Nanobody replacements against a Megamonas tail fiber protein domain

Target, the putative tail fiber protein gp53-like C-terminal domain-containing protein from Megamonas (possibly a single domain of it): MTSLGSNLGEFSSNNRGYYWKLPNGLIYQWGDYENRGFGHWQRIDFPIEFPNKIISISAISKRNGVGAAGVNYREDFTNSYCYFMPNGEGQSDYSTHFYWSVIGY

Starting binder, a nanobody (VHH): QVQLQESGGGLVQAGGSLRLSCAASGSISDDAELGWYRQAPGKQRELVAAIHPDDTTDYANSVKGRFTISRDNAANTVYLQMNSLKPEDTAVYYCNVRERISPSSTEDYWGQGTQVTVSS

Predicted complex (target, then binder):
């Protein structure tokens, strides 16, 4: 069991990533995912299901020092998973990880 | 450790069908992502189809409506039904199992590949 203390809620993890259930009811979930290859959506299954809804979805490619690369999301996400597509202008030949985070309740 | 063996490839005329199989030896995690990738000469390996632990499936746009991924957990086998084949589907097809090991790491297992050739 990993905990930040009773005043700060519950911090824990599983094979899918990390989550932090705050005392106010917010849930933060995040992780690091290895890109499966270019040109297709990367599915991220959340460590736990959000009971109500997601209010923020974000990701950033783990790239060092070269041109801008965005990460797109797909609108058919659920309380249990979402999709990302890391993009890079002219960057079809290298593999990276991306960090992802979601906030909800 | 997981070892993967593909079968079912071969030569087929355009418009034809093939069914690829991937037999796994060893234990596959309940949380694993199963997939088929392909690589044509001079191109990068690309995802063709994936099946997730909840049996949700994803497909490359180029194969949607023509290819179907499925699995038989009792047989420890993953399938790719390929219908309405086109010459551009010609490639070596690889089976993949991706297991999550920790919040920041995964492990990939790959088969040796099976050749699919679609003649015009």
């Amino acid at each position: 069991m990993t905990s930040l203390g009773s005043n700060l809620g519950e911090f824990s993890s599983n094979n899918r990533g990390y989550y932090w259930k705050l005392p106010n009811g917010l849930i933060y979930q995040w992780g690091d995912y290895e890109n499966r290859g270019f040109g297709h959506w990367q599915r991220i299954d959340f460590p736990i299901e959000f009971p109500n809804k997601i209010i923020s979805i974000s990701a950033i490619s783990k790239r060092n020092g070269v041109g801008a690369a965005g990460v797109n999301y797909r609108e058919d996400f659920t309380n249990s998973y979402c999709y990302f597509m890391p993009n890079g202008e002219g960057q079809s030949d290298y593999s990276t990880h991306f960090y992802w985070s979601v906030i909800g309740y | 450790q997981v070892q993967l063996q593909e079968s079912g490839g071969g030569l087929v005329q355009a418009g034809g069908s093939l069914r690829l199989s991937c037999a796994a030896s060893g234990s596959i995690s309940d949380d694993a992502e199963l997939g088929w990738y392909r690589q044509a000469p001079g191109k990068q390996r690309e995802l063709v189809a994936a099946i997730h632990p909840d049996d949700t499936t994803d497909y490359a746009n180029s194969v949607k409506g023509r290819f179907t991924i499925s699995r038989d957990n009792a047989a420890n086998t993953v399938y790719l039904q390929m219908n309405s084949l086109k010459p551009e589907d010609t490639a070596v097809y690889y089976c993949n199992v991706r297991e999550r090991i920790s919040p920041s790491s995964t492990e990939d297992y790959w088969g040796q590949g099976t050749q699919v050739t679609v003649s015009s």

The site spans target strands bearing G17, Y18, D32, E34, R43 and Y83, and loops bearing N15, R16, R36, H40 and R74. At the start, binder D31 and E33 in CDR1 form salt bridges with target R16 and R36, while D54 and D58 in CDR2 pair with target R43 and R74. CDR3 lies against target N15 to Y18, D32, E34 and R36.

Every structure and binding outcome here is computed, and none has been measured. Numbering runs sequentially along each chain, without an antibody scheme. Replacements are always in the binder, and each variant is compared with the reference, the best design so far.

1. Does P103S leave the binder's affinity intact? Prediction: No, affinity drops. In CDR3, serine still rests on target G17 and Y18 and adds a hydrogen bond to Y18. However, binder R100 loses its backbone hydrogen bond to target N15, and binder S104 leaves target D32. Proline's rigid ring may help hold these neighbors in place.

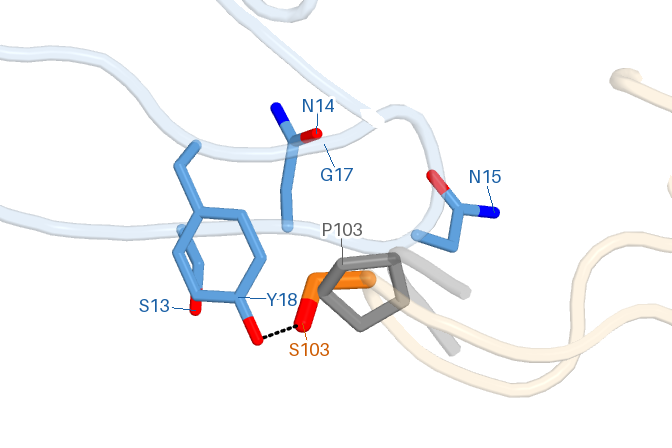
P103S beside target N15, G17 and Y18, with the old side chain gray, the new one orange and target residues blue. The close-ups each come from a single predicted structure, whose polar contacts are dashed; only those that persist from model to model count as bonds in the text.

2. Which direction does affinity move with R98H/P103F/S104K? Prediction: Downward. Within CDR3, H98 hydrogen-bonds to target Y33 and R36 but gives up arginine's bond to the target E34 backbone. F103 and K104 keep their predecessors' packing partners. Binder R100 again loses its bond to target N15, which fits a role for proline, though the three effects cannot be separated.

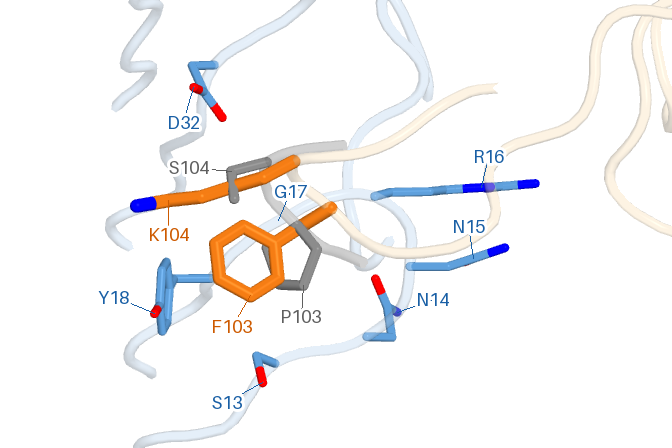
P103F and S104K near target G17, Y18 and D32.

3. Would S104V hurt the binder's grip on the target? Prediction: No, binding should hold about steady. Valine leans on target D32 just as serine does, so the hydroxyl seems dispensable at this CDR3 position. The starting design remains the reference.

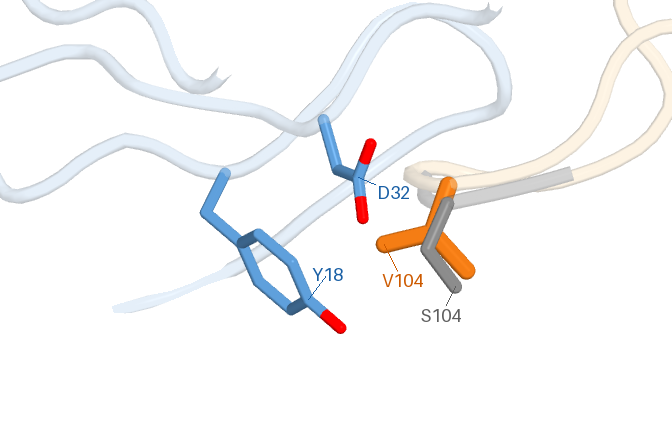
S104V next to target Y18 and D32.

4. Does A50M/I101H/P103S/S104V preserve affinity? Prediction: No, it falls sharply, and no reliable binding arrangement emerges. In the reference, A50 in CDR2 has no consistent partner and I101 in CDR3 only grazes target N15. P103S alone costs less and S104V alone is neutral, which points to the other two replacements or to the combination.

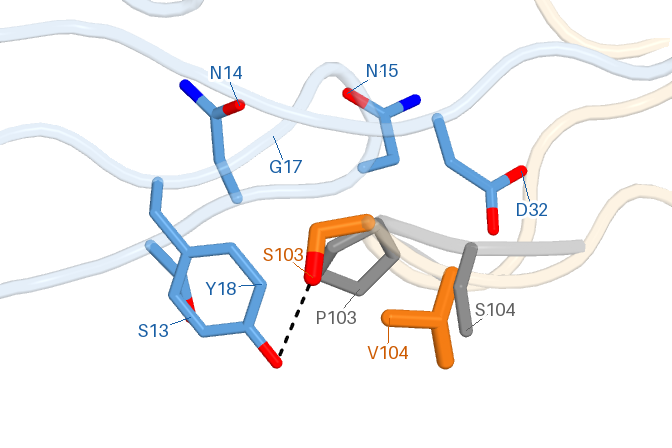
P103S and S104V with target G17, Y18 and D32.

5. Which way does affinity go with R98K/S104G/T106N? Prediction: Downward. All three lie in CDR3. Lysine keeps the positive charge but loses the bond to the target E34 backbone and only brushes target Y33 and R36. G104 and N106 make marginal contact, and binder R100 loses its bond to target N15. Arginine's broad hydrogen-bonding tip may matter at 98, but that change is not isolated.

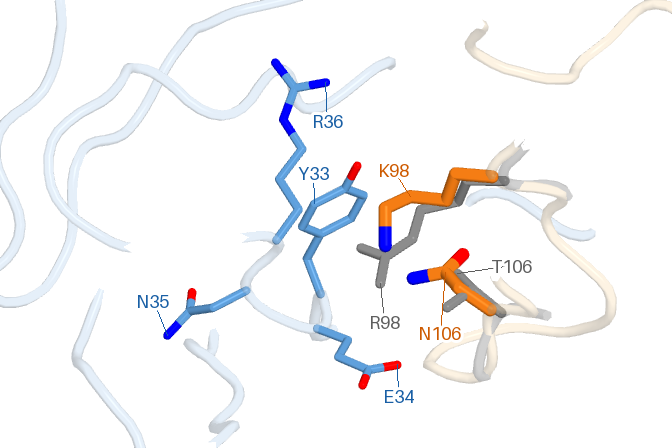
R98K and T106N near target Y33, E34 and R36.

6. Would H52R loosen the binder's hold? Prediction: Yes, it would weaken binding. Both side chains at this CDR2 position lie against target R43, but arginine brings a positive charge close to another. Repulsion probably outweighs the hydrogen bond that binder T56 gains to target R43.

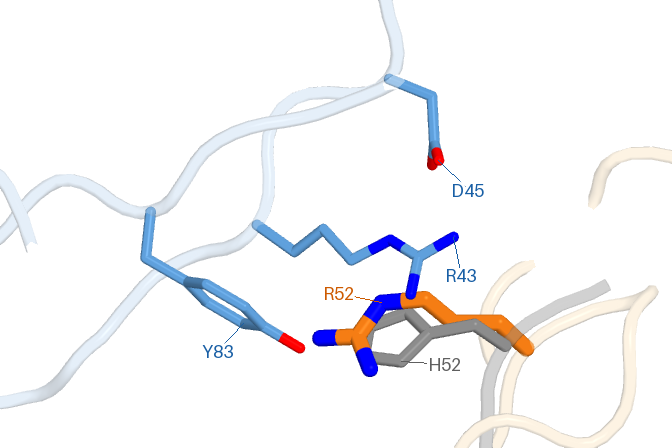
H52R beside target R43, D45 and Y83.

7. Does affinity stay intact with D54G/T56E/T106A? Prediction: No, it drops. In CDR2, G54 gives up the salt bridge to target R43, while E56 forms its own and hydrogen-bonds to target Y81. In CDR3, A106 loses a faint contact with target E34, and R100 comes off target R16. Moving the acid may not be an even trade, though the contacts single out no cause.

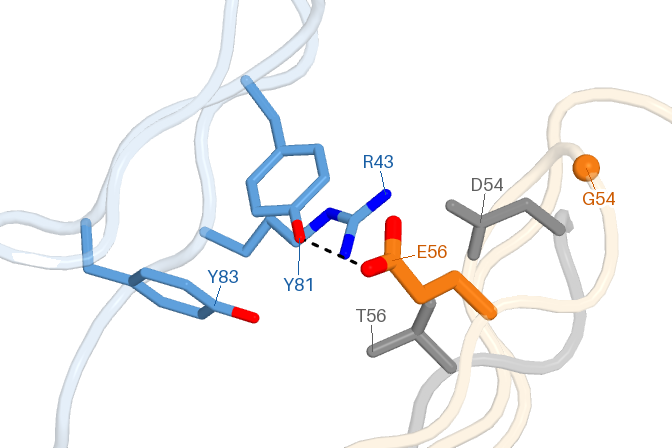
D54G and T56E near target R43, Y81 and Y83.

8. Which direction does affinity take with T56Y? Prediction: Upward. Threonine at this CDR2 position scarcely reaches the target, whereas tyrosine packs against target W41, R74 and Y83 and hydrogen-bonds to R74. Binder D58 leaves target R74 and Y83 and now bonds with target H40 and W41. A broad ring plausibly suits these aromatic and arginine surfaces, enough to offset the lost salt bridge. This variant becomes the reference.

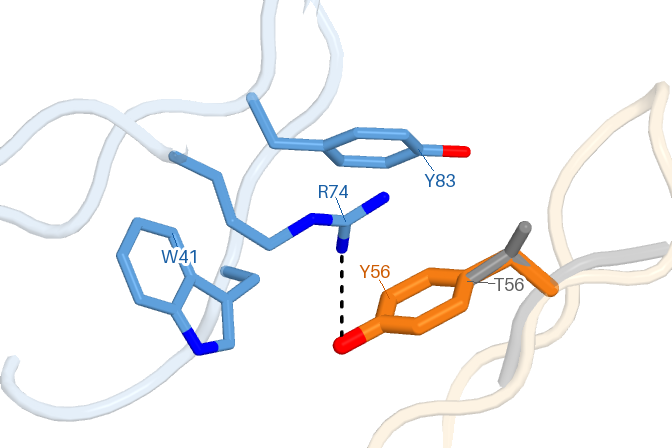
T56Y with target W41, R74 and Y83, the old binder laid onto the new pose.

9. Would R100Y hurt the binder's grip? Prediction: No, binding should stay about the same. In CDR3, tyrosine keeps arginine's packing on target R16 and Y33, reaches target N15 and hydrogen-bonds to target D45. Binder P103 meanwhile loses a backbone bond to target D32. The position apparently accepts a ring, but extra contacts bring no clear benefit, and the reference is unchanged.

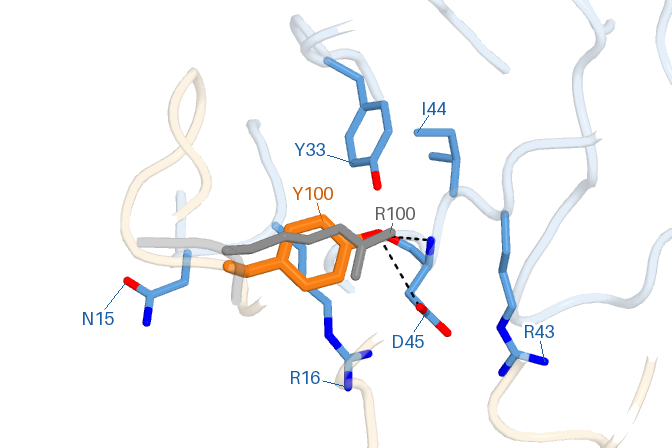
R100Y among target N15, R16, Y33 and D45.

10. Does D58A/I101L/P103V leave affinity intact? Prediction: No, it drops steeply, with no dependable docking. Alanine cannot supply the side-chain hydrogen bonding that D58 offers at target H40 and W41, and valine removes the proline on target G17 and Y18. Either could be costly, and I101L, at the edge of the interface, is not ruled out.

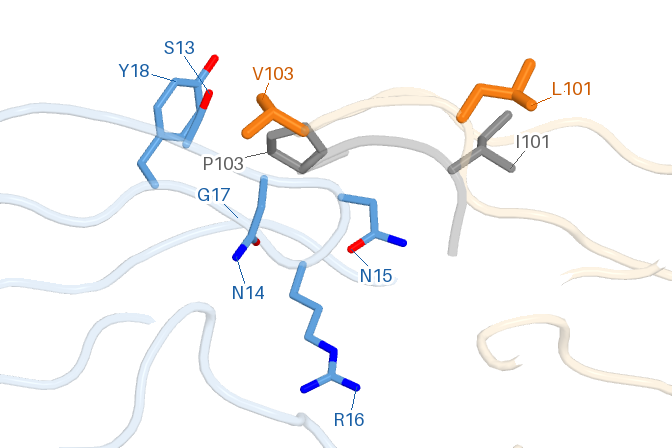
I101L and P103V near target N15, G17 and Y18.

11. Where does affinity move with E33F/H52W/S102K/S104R? Prediction: Far downward, and the binder's placement is uncertain. Phenylalanine removes the acid that pairs with target R36, and tryptophan adds bulk beside target R43 and Y83. K102 and R104 add positive charge to CDR3 at an already arginine-rich site. These are possible causes, with no modelled contacts to decide among them.

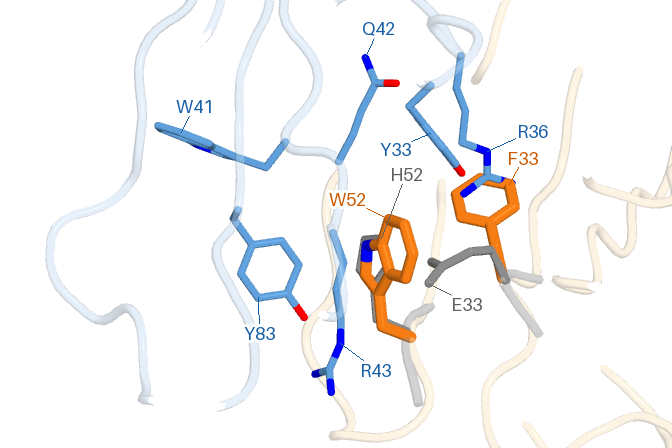
E33F and H52W near target Y33, R36, R43 and Y83, the variant laid onto the reference pose.

12. Would E33Q/R100D/S102T/P103K weaken the binder's hold? Prediction: Yes, severely, leaving no trustworthy pose. Glutamine resembles glutamate in size but lacks the charge for a salt bridge to target R36. Aspartate offers little surface to cover target R16 and Y33, and the proline at 103 is gone again. Individual effects, including that of S102T, remain unknown.

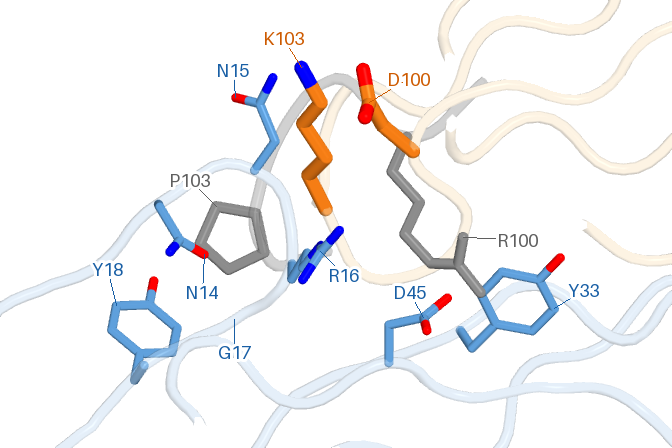
R100D and P103K near target R16, Y18 and Y33, the variant laid onto the reference pose.

13. Does E33W/R98Y/R100W keep affinity intact? Prediction: No, it falls a long way, and no convincing complex forms. Large rings replace the acid paired with target R36 and both binder arginines resting on target Y33, including R98 with its bond to the target E34 backbone. Since tyrosine is tolerated at 100, positions 33 and 98 are likelier suspects, though tryptophan could be too bulky.

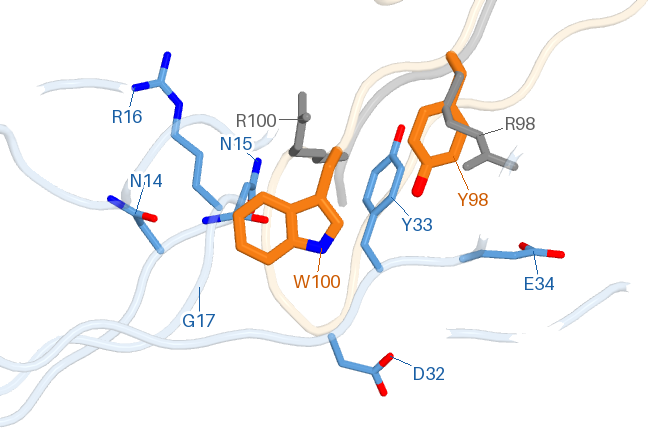
R98Y and R100W near target R16, Y33 and E34, the variant laid onto the reference pose.

14. Which direction does affinity move with H52V/D55G/R100F/S102G? Prediction: Upward. In CDR2, V52 keeps contact with target R43 without adding charge, and G55 stays clear of the target. In CDR3, F100 covers target N15, R16 and Y33, and the backbones of F100 and G102 hydrogen-bond to N15. Binder E33 gains a salt bridge to target R16 and a hydrogen bond to target Y33. Glycine's flexibility and the removal of a positive charge near target R16 may help, but the credit belongs to the set. All four carry forward into the new reference.

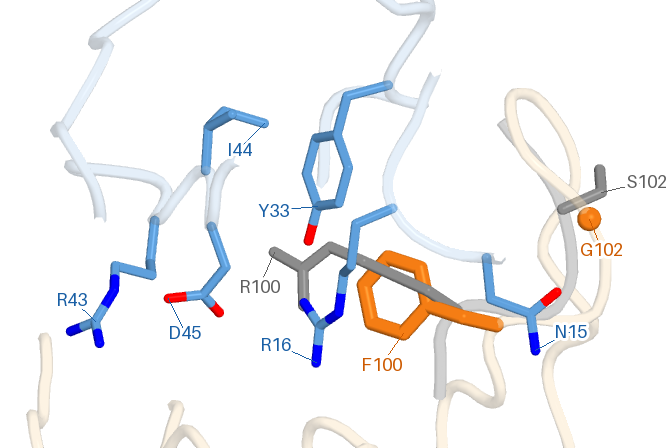
R100F and S102G beside target N15, R16 and Y33.

15. Would E33M/D58R/P103Y hurt the binder's grip? Prediction: Yes, it would greatly weaken binding, and no pose is credible. Methionine cannot pair with target R16 and R36, arginine reverses the charge facing target H40 and W41, and tyrosine replaces the compact proline on target S13, G17 and Y18. Any of these could contribute.

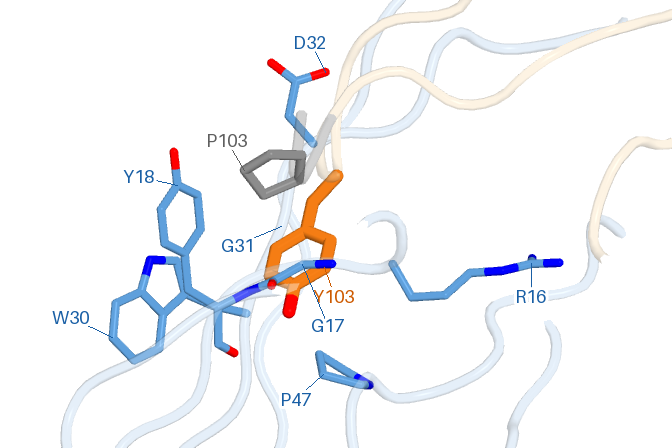
P103Y near target G17, Y18 and D32, the variant laid onto the reference pose.

16. Does L34M/T57A/S104L leave affinity intact? Prediction: It actually increases. In CDR3, serine only skims target Y18 and D32, while leucine packs against both and against target G31. M34 in CDR1 and A57 in CDR2 have no lasting target contact, though binder A50 now meets target R36. Leucine's longer nonpolar reach is a plausible explanation, but it is not tested alone. All three replacements are kept.

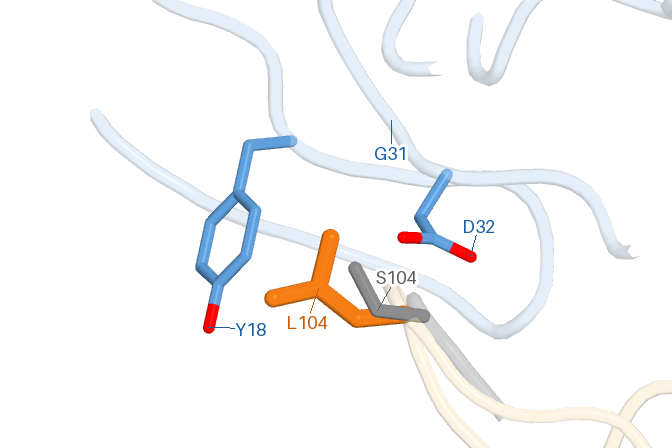
S104L against target Y18, G31 and D32.

The best design overall is variant 16, which carries L34M/H52V/D55G/T56Y/T57A/R100F/S102G/S104L. It has a confidently modelled interface and is predicted to bind far better than the start.

Final sequence: QVQLQESGGGLVQAGGSLRLSCAASGSISDDAEMGWYRQAPGKQRELVAAIVPDGYADYANSVKGRFTISRDNAANTVYLQMNSLKPEDTAVYYCNVREFIGPLSTEDYWGQGTQVTVSS

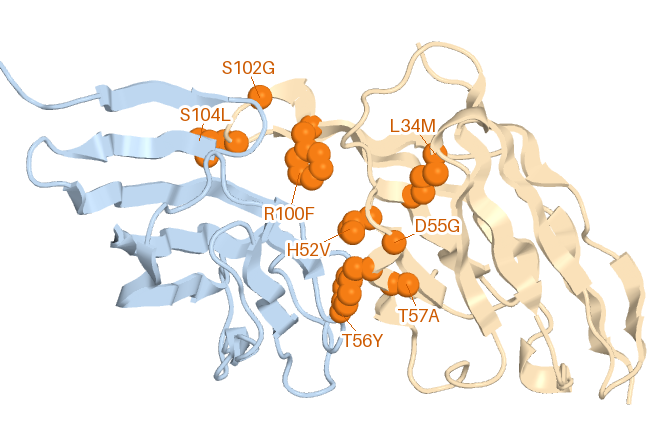
The whole final complex, with the target pale blue, the binder pale orange and side chains that differ from the start as orange spheres.

Against this target, the predictions favor binder acids facing the arginines: D31 at target R16, E33 between target R16 and R36, and D54 at target R43. They also favor keeping binder D58 at target H40 and W41, and binder R98 against target Y33 and the E34 backbone. Support for these comes from contacts and combined replacements. The one gain traced to a single replacement is tyrosine at 56, whose ring covers target R74 and Y83.

In CDR3, the favored pattern is phenylalanine at 100 over target R16 and Y33, glycine at 102 with its backbone bonded to target N15, proline at 103 on target G17 and Y18, and leucine at 104 across target Y18, G31 and D32. A small neutral side chain appears to suit binder position 52.

The predictions argue most directly against placing arginine at 52 or giving up proline at 103. Every variant that replaces binder E33, D54, D58 or R98 also has lower predicted affinity, although always alongside other changes.